The starting design is a nanobody that lies across a set of β-strands and adjoining loops on its target, a T9SS type A sorting domain-containing protein from a Rhodothermaceae bacterium.

Target: MRGARTSIQRDPAEIPNGFTLSQNYPNPFNPQTKIEFEMKDGGFAKLKVYDVLGREVATLVDEHLAAGKYTATFNAANTLASGTYVYQLEVAGHRLSGKMMLVK

Starting design: EVQLVESGGGLVQPGGSLRLSCAASGFTLSDYDMSWVRQAPGKGLEWVSYIDSDYNIANYADSVKGRFTISRDNSKNTLYLQMNSLRAEDTASYYCARFDFRPILFDVWGQGTLVTVSS

Numbering is sequential along each chain and follows no antibody scheme. The binder's CDR3 sets Phe99, Phe101, Ile104 and Phe106 against a largely hydrophobic patch around target Val52 and Val86. CDR2 covers target Thr84 and Met101, while binder Asp33 and Asp54 form salt bridges with target Lys99. Every structure and binding outcome here is predicted from a modeled interface, and none is measured.

The first variant changes aspartate 52 to tyrosine and tyrosine 55 to methionine, where the original residues rest on target Met101 and Pro28, respectively. By the model's reckoning, it binds about as well as the starting design, which remains the current lead. The new tyrosine hydrogen-bonds to target Thr84, but the methionine finds no steady partner and binder Asp54 loses its salt bridge, so gains and losses may cancel.

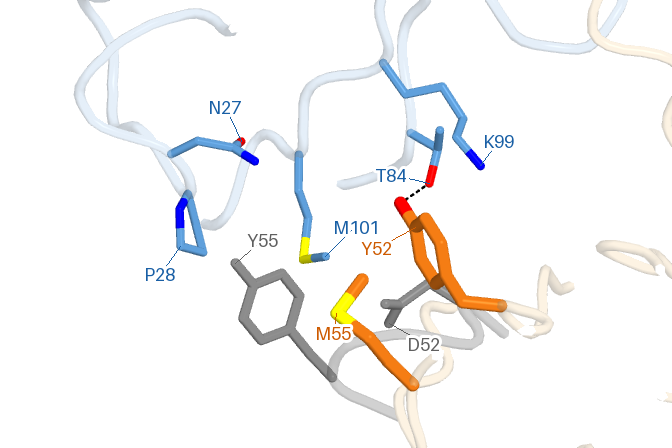
Aspartate 52 to tyrosine and tyrosine 55 to methionine, with old side chains gray, new ones orange, and target residues, including Pro28, Thr84 and Met101, blue. Throughout, dashed lines are the polar contacts of just the one model drawn; the discussion ignores those that don't recur across predictions.

Tyrosine 50 to arginine and phenylalanine 106 to arginine replace two rings that touch target Val52. Were the binder to take on both, the predicted result would be a loss of binding. No reliable bound arrangement emerges, plausibly because charged groups suit this nonpolar surface poorly.

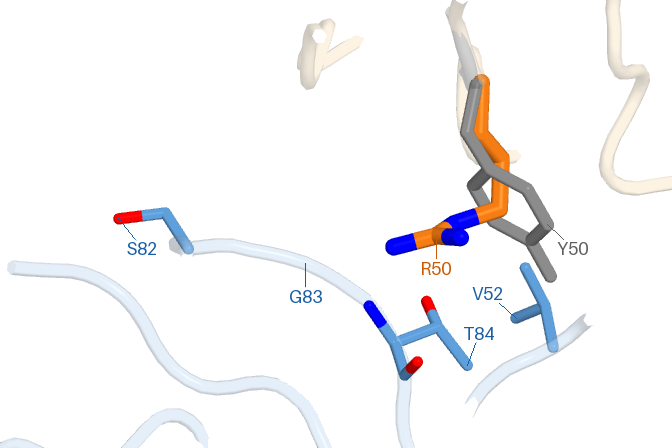
Tyrosine 50 to arginine, laid onto the earlier design's pose, near target Val52 and Thr84.

Leucine 105 to arginine alters a residue with no steady contact, while phenylalanine 106 to tyrosine adds a hydroxyl to the ring on target Val52 and Leu53. If these edits are made, the binder is expected to bind better, and this variant becomes the current lead. Binder Tyr106 hydrogen-bonds to the target backbone at Val52, and binder Asn59 does so at Ser82. The arginine remains unengaged, making the tyrosine the likelier contributor, though neither edit is tested alone.

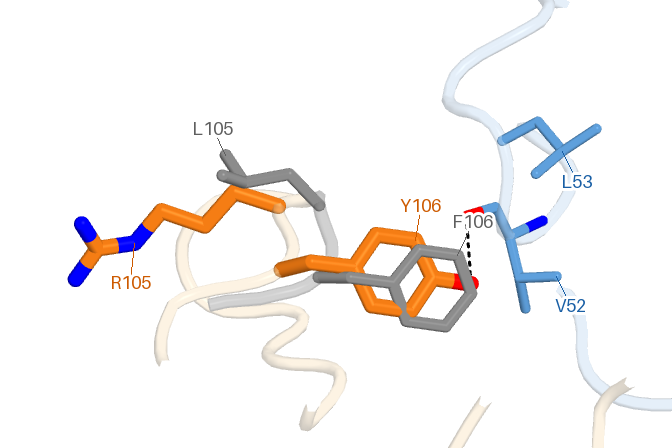
Phenylalanine 106 to tyrosine and leucine 105 to arginine, with target Val52 and Leu53.

Tyrosine 50 to methionine replaces a ring on target Val52 and Thr84, and phenylalanine 101 to serine replaces one spanning target Val86 and Ser97 through Lys99. Under these edits, computed affinity moves sharply downward. Methionine keeps both partners, but serine offers only a backbone hydrogen bond with target Ser97, probably a poor exchange for broad aromatic packing.

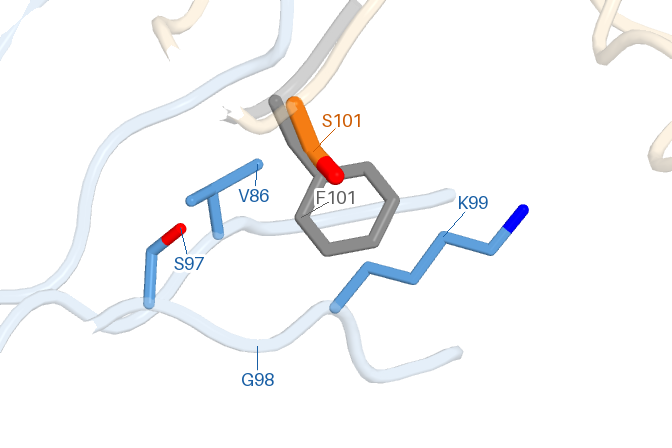
Phenylalanine 101 to serine, beside target Val86, Ser97, Gly98 and Lys99.

Phenylalanine 101 to tyrosine modifies that same ring, while tyrosine 106 to arginine replaces the hydrogen-bond partner of target Val52. The predicted verdict is strongly detrimental. The model settles on no dependable complex, so contacts cannot divide the blame between the added hydroxyl and the added charge.

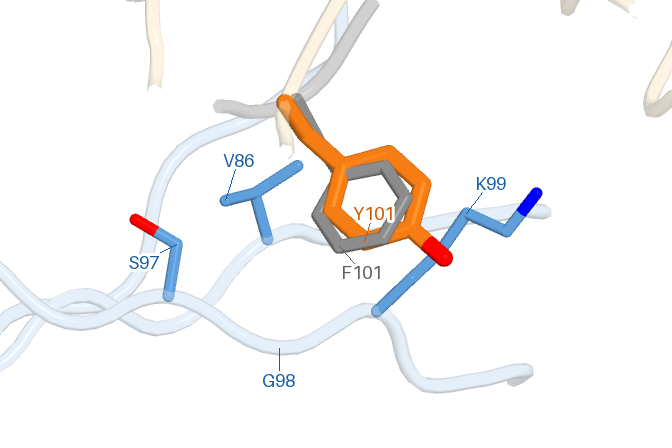
Phenylalanine 101 to tyrosine, beside target Val86 and Ser97 through Lys99.

Phenylalanine 99 to arginine and phenylalanine 101 to tryptophan alter two rings that share target Val86. As modeled, this variant is a far weaker binder than the current lead. Its placement is uncertain, but a charge among the target's valines and a bulkier ring against its strand could each be disruptive.

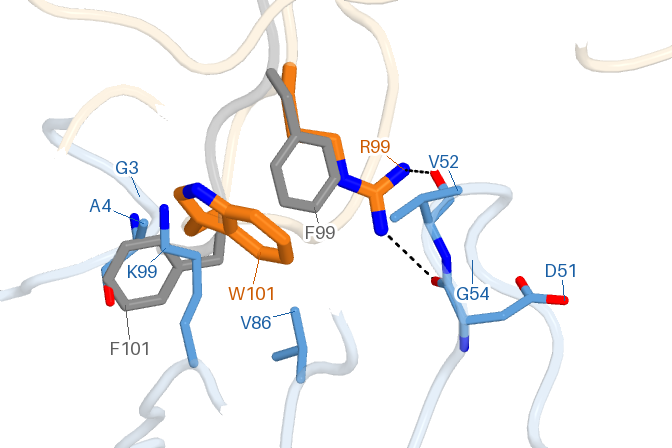
Phenylalanine 99 to arginine and phenylalanine 101 to tryptophan, with target Val52, Val86 and Lys99.

Tyrosine 50 to phenylalanine removes a hydroxyl from the ring on target Val52 and Thr84, and isoleucine 104 to threonine changes a residue touching Val86 and the target's own Tyr50. Adopting both would bring a predicted loss of binding. The phenylalanine preserves its packing, but the threonine loses target Tyr50, suggesting that a smaller, more polar side chain covers this patch less well. Binder Ile57 and Asn59 also lose contacts.

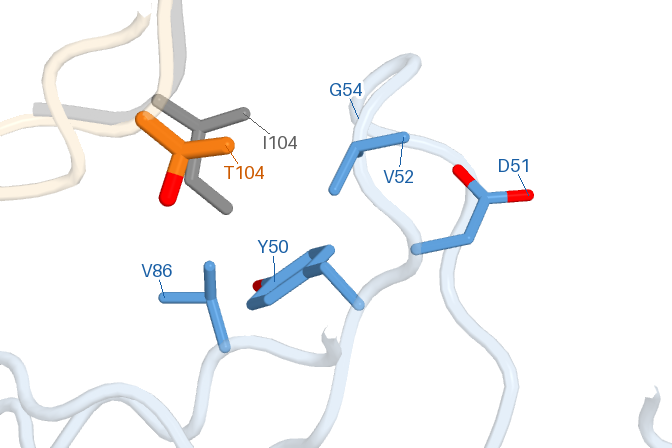
Isoleucine 104 to threonine, near target Tyr50 and Val86.

Tyrosine 50 to valine and tyrosine 106 to isoleucine put branched aliphatic groups in place of two rings contacting target Val52. If both are made, the binder is expected to bind far worse. The model cannot place it reliably, perhaps because the shorter side chains lack the tyrosines' reach and hydrogen bonding.

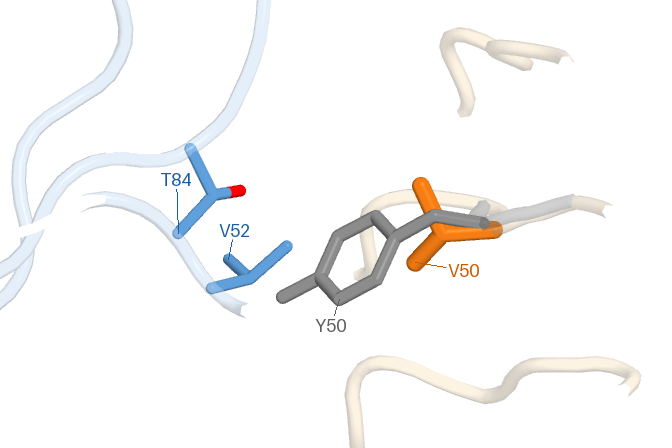
Tyrosine 50 to valine, laid onto the earlier design's pose, with target Val52 and Thr84.

Tyrosine 55 to leucine changes a contact with target Pro28 and Met101, and isoleucine 104 to tryptophan changes one with target Tyr50 and Val86. Under this pair, predicted affinity falls steeply. No trustworthy arrangement results, so crowding by the large indole remains a conjecture.

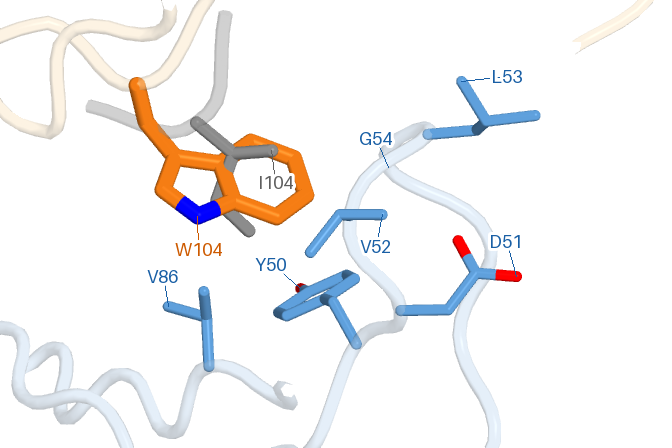
Isoleucine 104 to tryptophan, near target Tyr50, Val52 and Val86.

Tyrosine 50 to serine removes the ring on target Val52 and Thr84, while tyrosine 55 to tryptophan enlarges the one on target Pro28 and Met101. The model judges the pair strongly detrimental. Tryptophan reaches target Asn27, Lys99 and Met101, but serine holds no steady contact, and the new packing apparently cannot offset that gap.

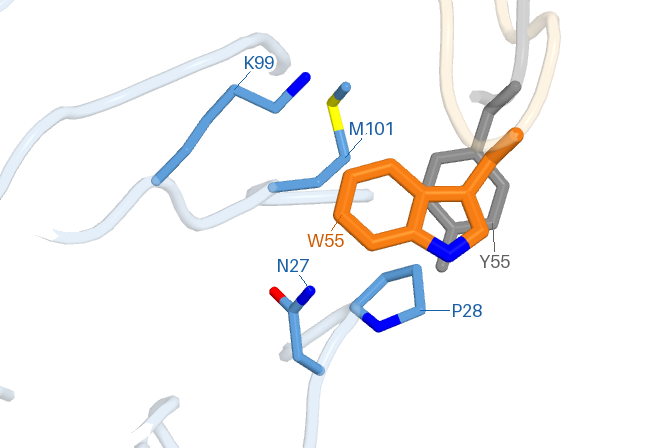
Tyrosine 55 to tryptophan, among target Asn27, Pro28, Lys99 and Met101.

Aspartate 52 to serine alters a neighbor of target Met101, and serine 53 to isoleucine replaces a residue hydrogen-bonded to target Lys99. By the model's estimate, the variant binds more weakly than the current lead. Both new residues merely graze that lysine, so the lost packing and hydrogen bond may each matter.

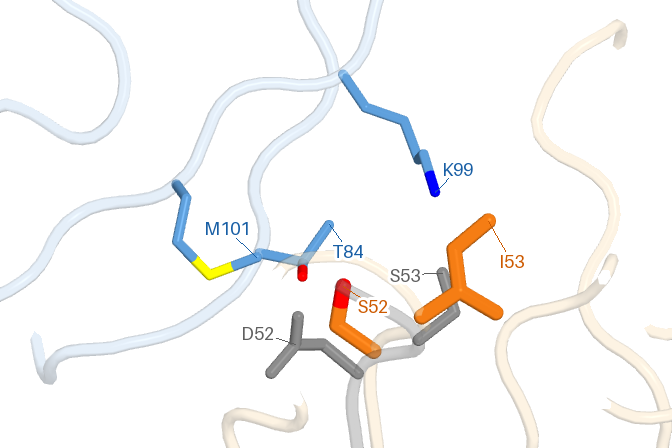
Aspartate 52 to serine and serine 53 to isoleucine, with target Thr84, Lys99 and Met101.

Threonine 28 to serine changes a CDR1 residue without a steady partner, and proline 103 to glutamate changes a CDR3 residue that just brushes target Arg95. Were the binder to take on both, the predicted result would be a large improvement, and this variant becomes the current lead. The glutamate forms a salt bridge with that arginine, and binder Arg102 gains a backbone hydrogen bond with target Ser97, although binder Phe101 leaves target Val86. Charge pairing and release from proline's backbone constraint are the likely causes, though a contribution from the still unengaged serine cannot be excluded.

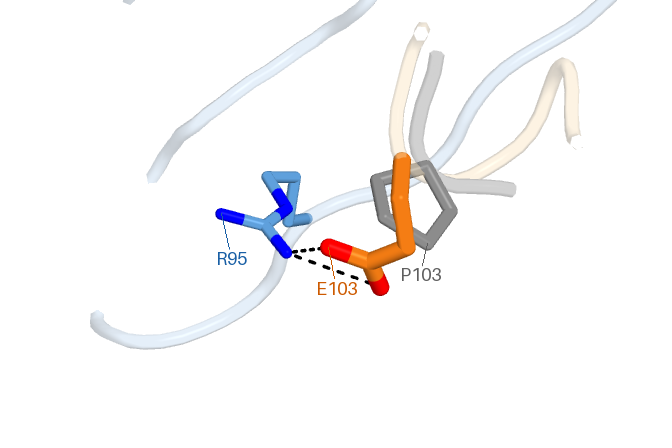
Proline 103 to glutamate, beside target Arg95.

Phenylalanine 99 to methionine removes the ring on target Val52 and Val86, and phenylalanine 101 to valine removes the one along target Ser97 through Lys99. With these edits made, the binder is predicted to bind much worse. Methionine only skims its two neighbors, and valine touches target Val86 and Lys99 but misses Ser97 and Gly98. Flat rings seem better able to cover these surfaces, particularly where glycine leaves the backbone exposed.

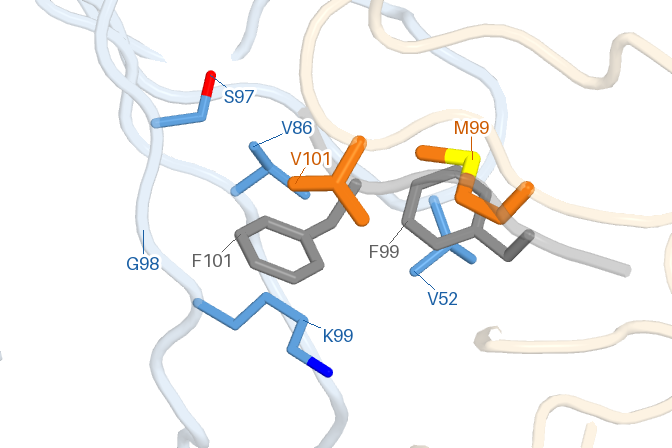
Phenylalanine 99 to methionine and phenylalanine 101 to valine, with target Val52, Val86 and Ser97 through Lys99.

Isoleucine 57 to leucine reshapes a contact with target Met101, and phenylalanine 99 to isoleucine reshapes one with target Val52 and Val86. Under these edits, modeled affinity drops sharply. Leucine keeps its partner, but isoleucine loses target Val86, and contacts shift elsewhere. Hydrophobicity alone appears insufficient at binder position 99.

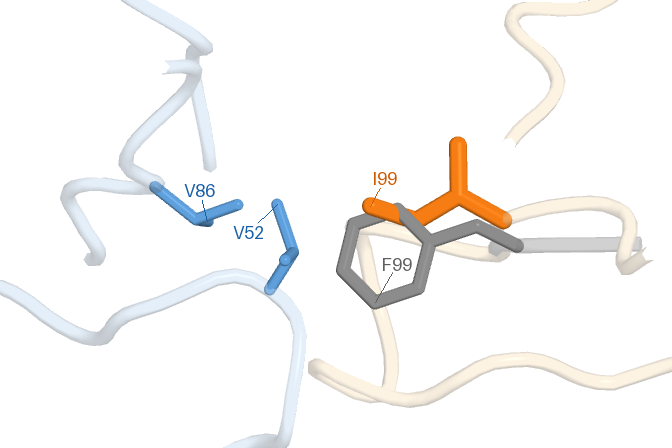
Phenylalanine 99 to isoleucine, beside target Val52 and Val86.

Isoleucine 57 to methionine lengthens the side chain on target Met101, while arginine 105 to leucine restores the original residue at a position with no steady contact. The computed verdict is essentially inconsequential, and the current lead stands. Methionine additionally reaches target Val103, and leucine stays unengaged. This fits the view that binder Arg105 contributes little.

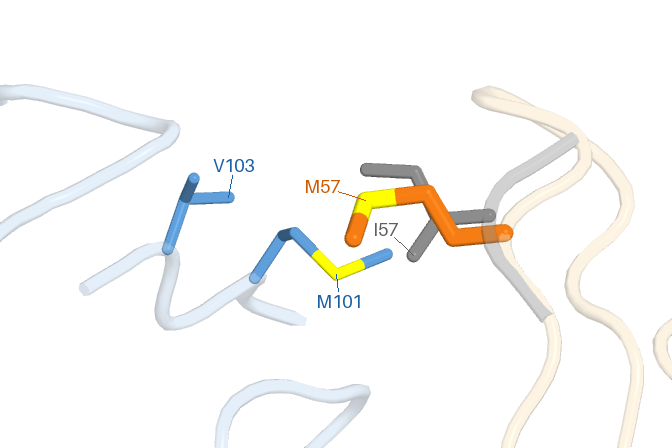
Isoleucine 57 to methionine, beside target Met101 and Val103.

Asparagine 59 to histidine and tyrosine 106 to proline replace residues that hydrogen-bond to the target backbone at Ser82 and Val52, respectively. The model rates this variant a far weaker binder than the current lead. Histidine rests on target Gly83, proline has no steady partner, and both hydrogen bonds vanish. Binder Arg102 also loses its bond to target Ser97, perhaps because proline distorts CDR3.

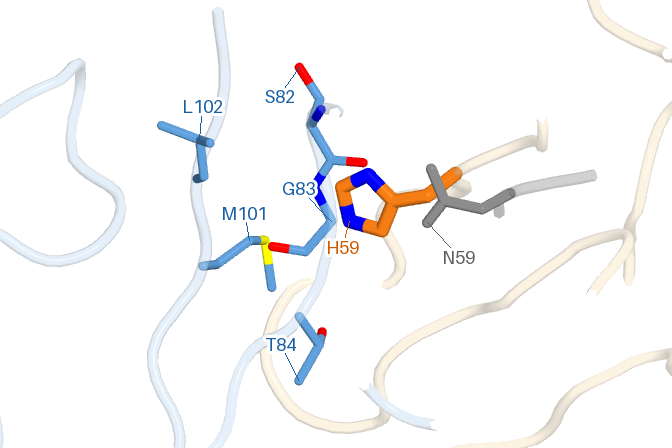
Asparagine 59 to histidine, near target Ser82, Gly83 and Thr84.

Aspartate 52 to leucine changes a contact with target Met101, and phenylalanine 101 to serine removes the ring along target Ser97 through Lys99. Taking on both would bring a large predicted loss of binding. No reliable complex is available to interpret, though the earlier variant with this serine also fares badly, casting suspicion on the missing ring.

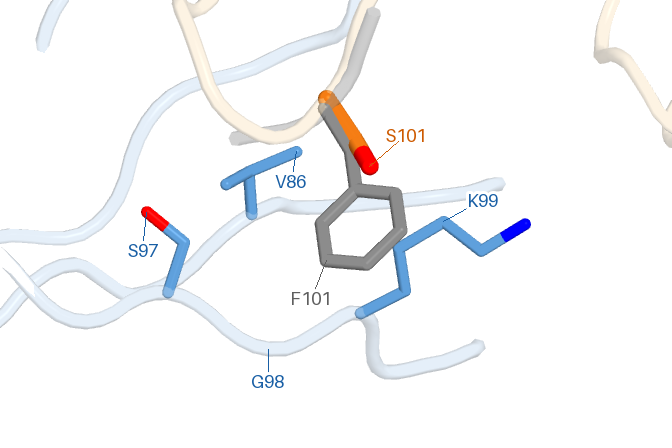
Phenylalanine 101 to serine, with target Val86 and Ser97 through Lys99.

Tyrosine 55 to valine and isoleucine 57 to valine shrink two residues on target Met101, the first of which also touches target Pro28. If both edits are made, the binder is expected to bind worse. The valines keep target Met101, but the Pro28 contact disappears. The reduced packing seems to outweigh new polar contacts from binder Asp52 to target Thr84 and Lys99.

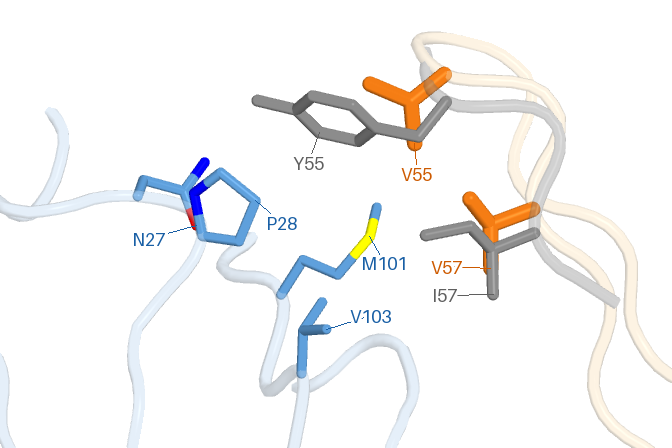
Tyrosine 55 to valine and isoleucine 57 to valine, near target Pro28, Met101 and Val103.

The best design overall carries threonine 28 to serine, proline 103 to glutamate, leucine 105 to arginine and phenylalanine 106 to tyrosine. It is predicted to bind far better than the starting design, with a confidently modeled interface.

Final design: EVQLVESGGGLVQPGGSLRLSCAASGFSLSDYDMSWVRQAPGKGLEWVSYIDSDYNIANYADSVKGRFTISRDNSKNTLYLQMNSLRAEDTASYYCARFDFREIRYDVWGQGTLVTVSS

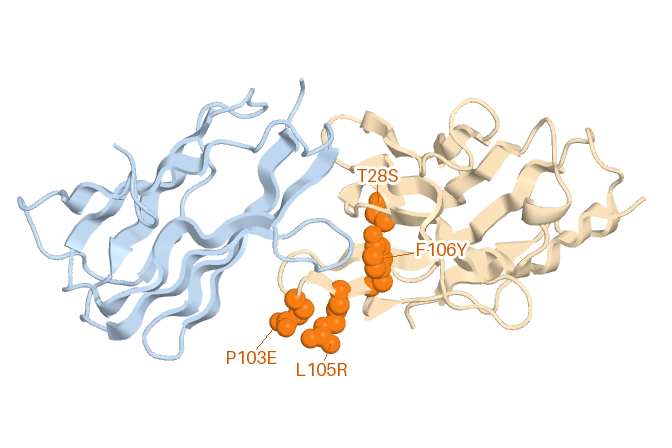
The whole final complex, with the target pale blue, the binder pale orange, and side chains that differ from the start as orange spheres.

Against this target, the predictions favor an aromatic core bordered by well-matched polar groups, though paired edits leave each position's share uncertain. Binder Tyr50 and Phe99 cover the surface around target Val52, binder Phe101 lies along the strand at target Gly98, and binder Ile104 supplies a medium-sized hydrophobic group against target Tyr50 and Val86. Near target Met101, the favored arrangement is a ring at binder position 55 and isoleucine or methionine at 57.

Around that core, the predictions favor acids at binder positions 33 and 54 for target Lys99, and at 103 for target Arg95, with binder Asn59 and Tyr106 hydrogen-bonding to the target backbone. They disfavor arginine at binder positions 50, 99 and 106, loss of the core rings, and tryptophan at 101 or 104. The clearest predicted gain accompanies leaving the core residues in place and giving a nearby target charge a partner.